Q: What chemical problem does this site pose for a binder?

A: The target, a flavodoxin family protein from Clostridium, presents an isoleucine-rich helix beside loops lined with polar side chains and backbone groups. A binder has to cover the greasy surface while supplying hydrogen-bond partners for any polar groups it buries. All structures and outcomes here are computed rather than measured, so every verdict on binding is a prediction from a modelled interface.

Q: The target sequence is: MDDVKILVVFFSKTGNTKQVAESISKSFNCDIEEIKEKESRKGIFKNIIEIKNAILGNKTTICKTEKDPSKYDVVIIGTPVWASHITPAIRTYISENKDKIKCTAFFNTHGAEKPREIKAFKDVESITGKRIKALMDISKAEIKNGDYKKKIEIFRADLIEYIK

The starting design, a 67-residue minibinder, is: MRSLREEVIEARRELLRLFVRRYDGEERGVPVPRPVPELSEEELQEALREYLERHGSEDHEDVLRLA

How do they meet?

A: The binder's first helix lies along the target's helix from I44 to L56. Its second helix leads into a loop that runs past the target's T14, W82 and T109. Each variant edits the parent, meaning the best binder design so far.

Q: What comes of A to M at position 11 with R to K at position 12?

A: The variant is a better predicted binder and becomes the parent. Both positions lie in the first helix. M11 keeps alanine's contacts with the target's F45 and I48 and also reaches I49, while K12, like the arginine, only grazes I48. A longer nonpolar side chain plausibly covers this greasy patch better, though the edits are not tested separately.

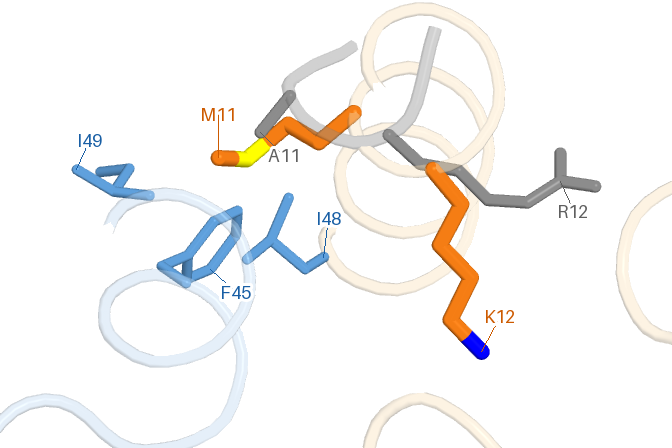
A to M at 11 and R to K at 12 beside target F45, I48 and I49, with old side chains gray, new ones orange and target residues blue. Each close-up shows one of several predicted models, with close polar atoms joined by dashes; the text goes by what most predictions agree on, which may be fewer bonds.

Q: And L to Q at position 52, in the second helix?

A: The modelled interaction gets much weaker. Leucine rests against the target's I51, whereas glutamine finds no steady contact. The binder's M11, L15 and G56 also lose contacts, suggesting that the leucine helps seat both the first helix and the loop.

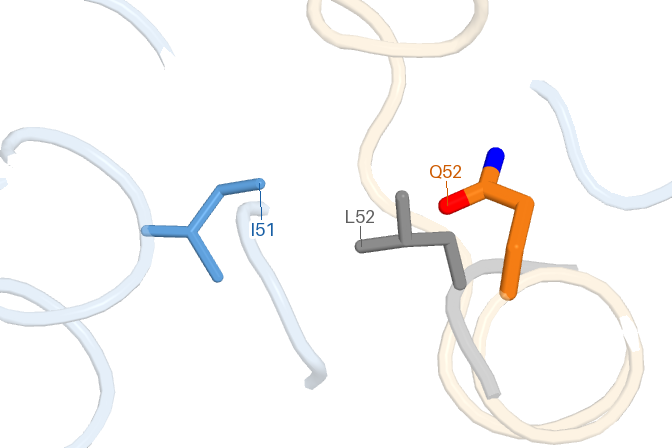
L to Q at 52, with target I51.

Q: What about Q to L at position 45, in the same helix?

A: This gives a better predicted binder, and the edit is carried forward. Neither residue touches the target steadily, so direct contacts do not explain it. Elsewhere, the binder's K12 settles against target I48 and its S57 against target W82, perhaps because leucine steadies the binder's own fold.

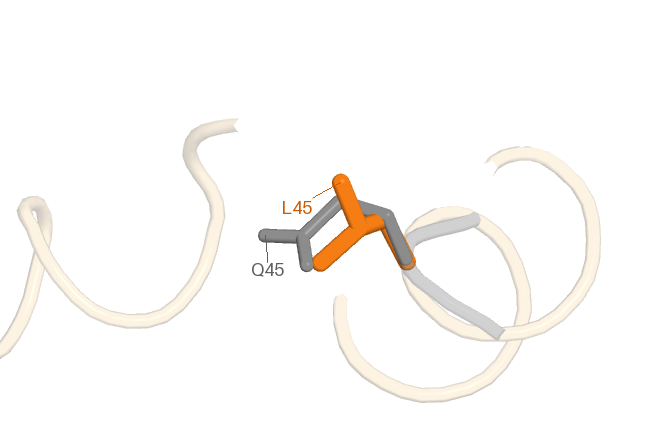
Q to L at 45, with no target residue near enough to draw.

Q: How does M to K at position 11 fare with H to K at position 55?

A: The modelled interaction weakens, so the parent stays. K11 still touches the target's F45 but loses I48 and I49, as might be expected of a charge on a nonpolar patch. At the end of the second helix, K55 keeps the backbone hydrogen bond to target S84 but lacks histidine's additional bond to it. Either loss could matter.

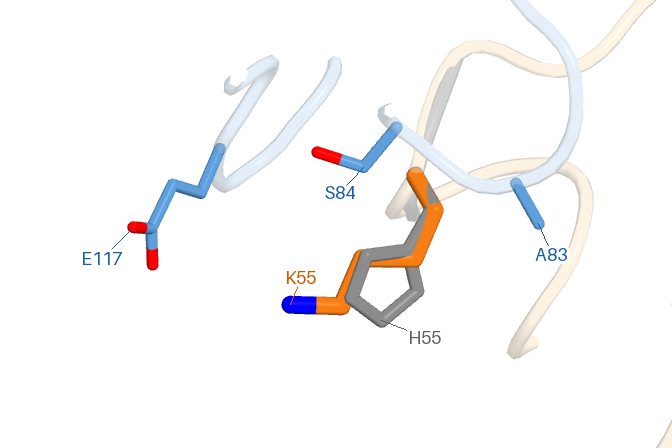
H to K at 55, with target A83, S84 and E117.

Q: Take R to T at position 22, R to A at 28, D to F at 59 and D to E at 62.

A: That variant is a far poorer predicted binder. In the loop, F59 still touches the target's W82 but cannot make aspartate's hydrogen bonds to T14 and W82. T22 loses a hydrogen bond to the target's I55 backbone, E62 loses one to target N47, and A28 gives up only glancing contacts. Lost polar pairing is a likely cause, with no single edit isolated.

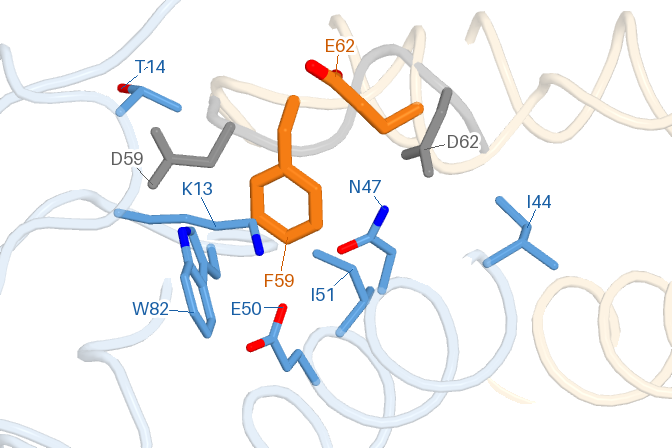
D to F at 59 and D to E at 62, with target residues including T14, N47 and W82.

Q: What follows from K to M at position 12, H to E at 55, D to E at 59 and H to L at 60?

A: The modelled interaction becomes far weaker, and the binder has no reliable placement, so new contacts cannot be read. In the parent, K12 touches target I48, while H55, D59 and H60 hydrogen-bond to the target's S84, T14 and W82, and E50, respectively. Disturbing these bonds together may be too much.

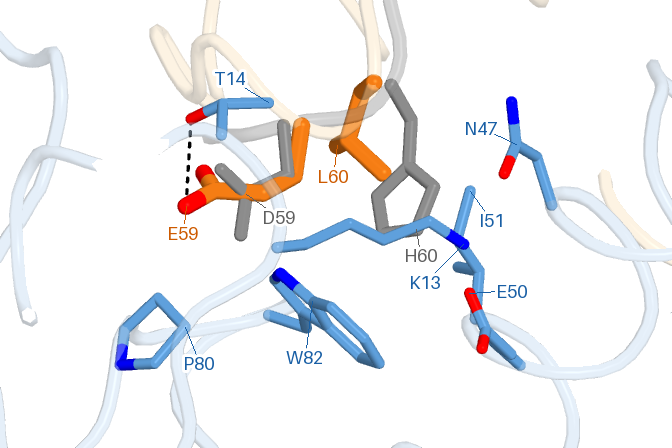
D to E at 59 and H to L at 60, with target residues including T14, E50 and W82.

Q: Consider L to K at position 4, E to N at 7, E to R at 53 and G to N at 56.

A: The result is a better predicted binder, and this whole set passes into the parent. N56, at the start of the loop, keeps glycine's backbone hydrogen bond to target G111, adds one to the R116 backbone, and nestles against A112, P115 and I118. This may outweigh the binder's positions 4 and 7 letting go of target F45, and R53 placing a positive charge near target R116. The credit still belongs to the group.

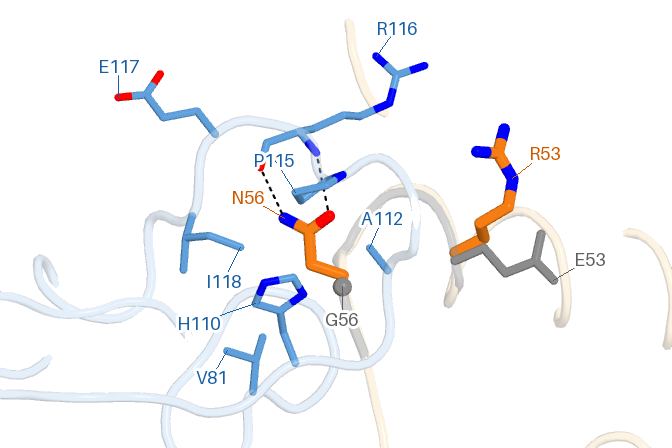
G to N at 56 and E to R at 53, with target residues including A112, P115, R116 and I118.

Q: What of L to Y at position 18, R to K at 28, N to D at 56 and E to R at 58?

A: Predicted binding gets much weaker. In the loop, E58 hydrogen-bonds to the target's N16, T109 and V81 backbone, but R58 bonds to G111 instead. D56 shifts to target W82 and A83, suggesting that the loop has slipped. K28 loses arginine's contacts with the target's R116, E117 and K119, while Y18 keeps leucine's partners.

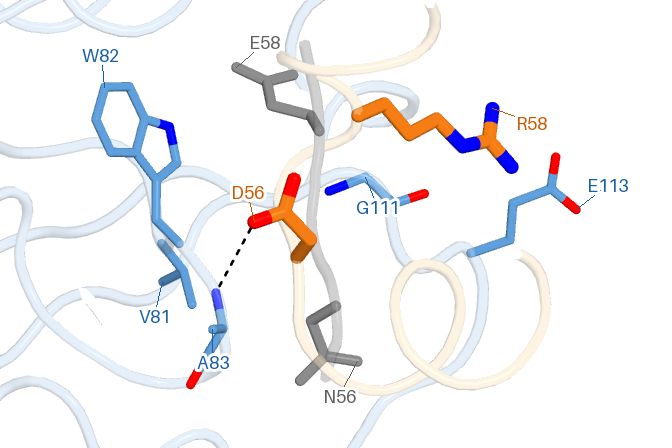
N to D at 56 and E to R at 58, with target V81, W82, A83 and G111, and the old binder laid onto the new pose.

Q: Suppose K goes to R at position 12, R to E at 28, R to I at 54 and E to L at 61.

A: The variant is a much poorer predicted binder. E28 and I54 only brush the target's R116, which both arginines lean against, and R12 only skims target I44 and I48. L61 forfeits a salt bridge to target K140. Removing like-charge pairings evidently does not make up for the combined changes.

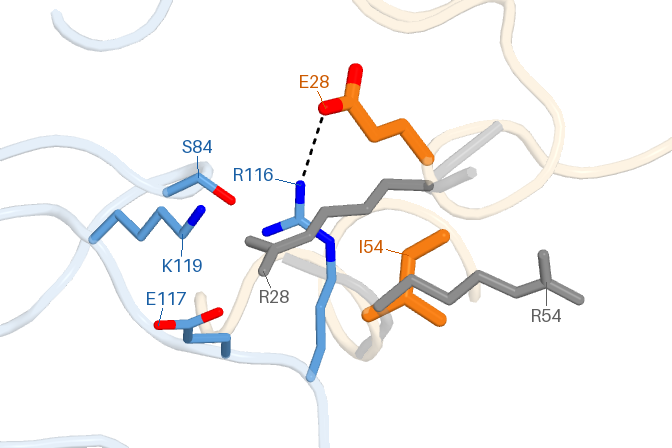
R to E at 28 and R to I at 54, with target S84, R116, E117 and K119.

Q: What does E to S at position 14 do?

A: It makes a poorer predicted binder. In the first helix, serine gains a hydrogen bond to the target's K52, which glutamate hardly touches, while the binder's R28 loses contact with target K119. These contacts do not clearly explain the result, although serine removes a negative charge near a lysine and generally favors helices less.

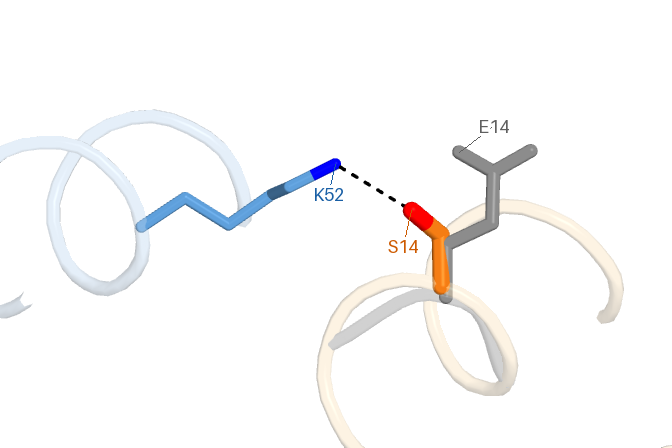
E to S at 14, with target K52.

Q: And L to M at position 18?

A: The modelled interaction is essentially unchanged, and the parent keeps leucine. Both side chains lie against the target's K52, I55 and L56, so this spot on the first helix seems to accept either similarly sized nonpolar residue.

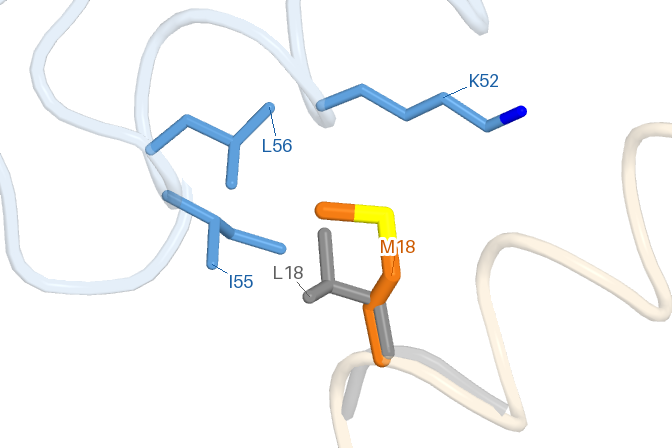
L to M at 18, with target K52, I55 and L56.

Q: How about L to P at position 52?

A: The modelled interaction weakens sharply. Like glutamine, proline loses the contact with target I51, and it may also distort the second helix. A new salt bridge from the binder's D59 to target K140 does not compensate. Both replacements point to a need for leucine's nonpolar packing.

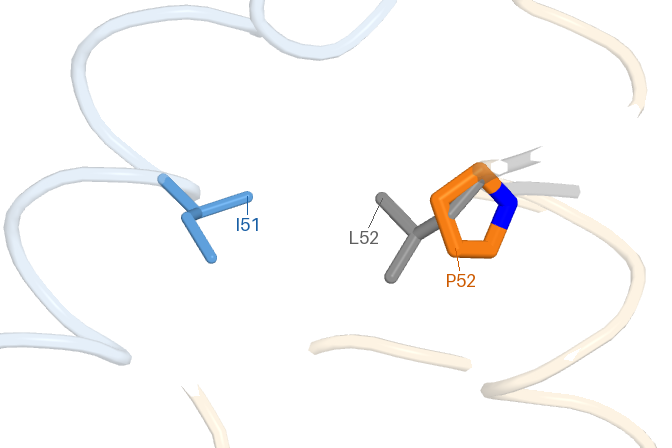
L to P at 52, with target I51.

Q: What happens with M to E at position 11, G to A at 25, D to E at 59 and H to L at 60?

A: This is a far poorer predicted binder, with no trustworthy pose. The edits put a charge where M11 meets the target's nonpolar patch and again replace the hydrogen-bonding D59 and H60. G25, in a binder loop, has no steady target contact to lose. Their separate effects cannot be told apart.

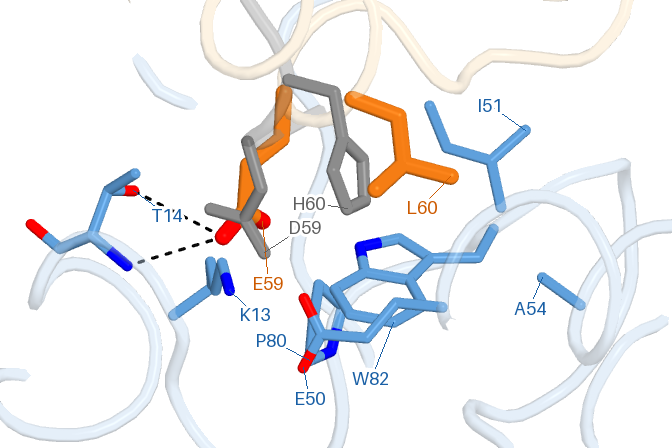
D to E at 59 and H to L at 60, with target residues including K13, T14, E50 and W82.

Q: What about D to W at position 59 alone?

A: The modelled interaction gets far weaker. Aspartate fits among the target's K13, T14, P80 and W82, hydrogen-bonding to T14 and W82, whereas tryptophan holds no steady contact. The pocket probably suits a compact hydrogen-bond acceptor better than a bulky ring.

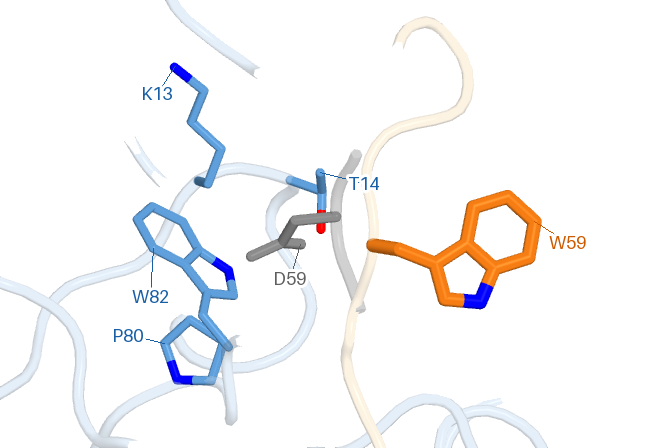
D to W at 59, with target K13, T14, P80 and W82.

Q: How does L to W at position 15 go with E to H at position 58?

A: The pair yields a much poorer predicted binder whose placement is uncertain. In the parent, L15 sits against the target's I48, I51 and K52, where tryptophan may be too large. Histidine lacks the carboxylate that E58 offers target N16 and T109. Either edit could be responsible.

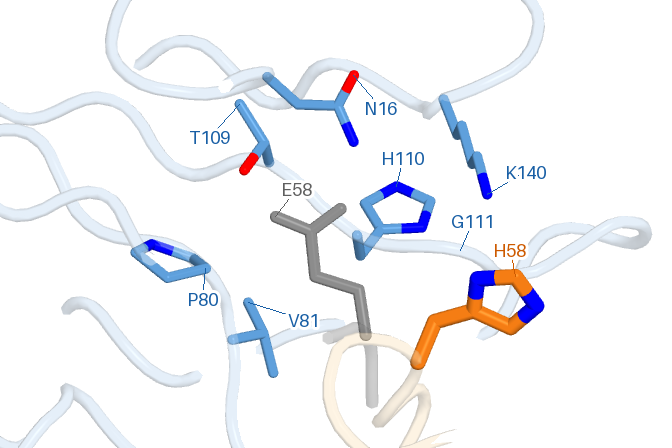
E to H at 58, with target residues including N16, V81 and T109.

Q: And K to Y at position 12 with D to S at position 59?

A: Predicted binding is much weaker. Y12 keeps the contact with target I48. S59 retains a hydrogen bond to target T14 but loses the one to W82, along with aspartate's packing. Position 59 is the likelier cause, which would mean that being small and polar is not enough there.

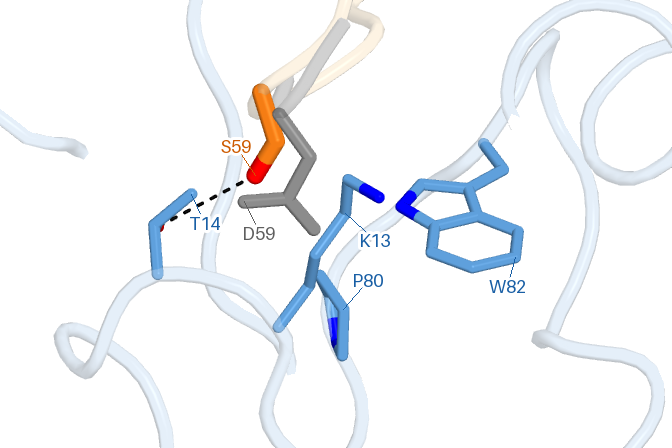
D to S at 59, with target K13, T14, P80 and W82.

Q: What does E to K at position 58 do?

A: The modelled interaction becomes much weaker, and no dependable pose emerges. Lysine reverses the charge and cannot accept hydrogen bonds from the target's N16 and T109 as glutamate can. This lone edit supports a need for the carboxylate, consistent with the arginine and histidine variants.

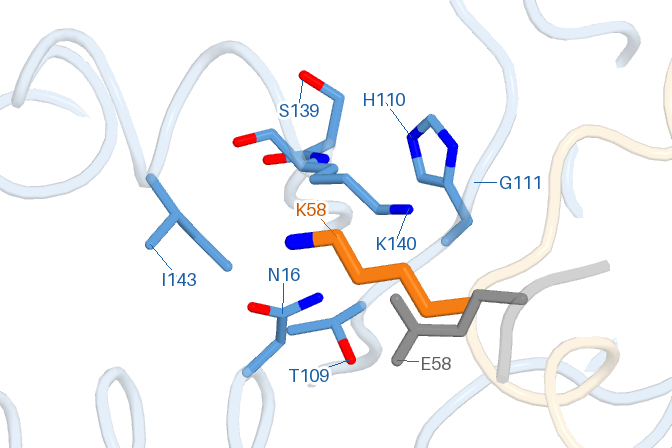
E to K at 58, with target residues including N16, T109 and K140, and the variant laid onto the parent's pose.

Q: Which design is best overall?

A: It is the parent carrying K4, N7, M11, K12, L45, R53 and N56, a far better predicted binder than the start, with a confidently modelled interface.

Its sequence is: MRSKRENVIEMKRELLRLFVRRYDGEERGVPVPRPVPELSEEELLEALREYLRRHNSEDHEDVLRLA

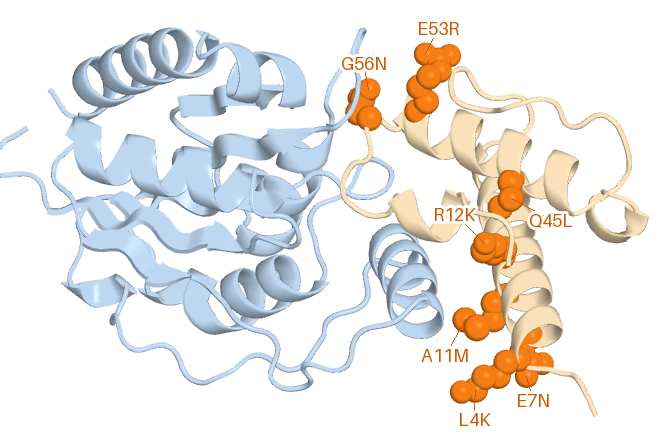
The whole final complex, with the target pale blue, the binder pale orange and side chains that differ from the start as orange spheres.

Q: What does this target want from a binder?

A: Along the target's helix, the predictions favor medium-sized nonpolar side chains: methionine at binder position 11, leucine at 15 and 52, and leucine or methionine at 18. Leucine is also favored at 45, away from the interface.

In the polar pocket, they favor glutamate at binder position 58, facing target N16 and T109, and aspartate at 59, facing target T14 and W82. The binder's H55, N56 and H60 add hydrogen bonds around this pair, though they are only ever edited alongside other positions.

The predictions disfavor serine at 14, glutamine or proline at 52, a positive charge at 58 and a bulky ring at 59. Combined edits also caution against a charge at 11 and against shortening or lengthening the aspartate at 59.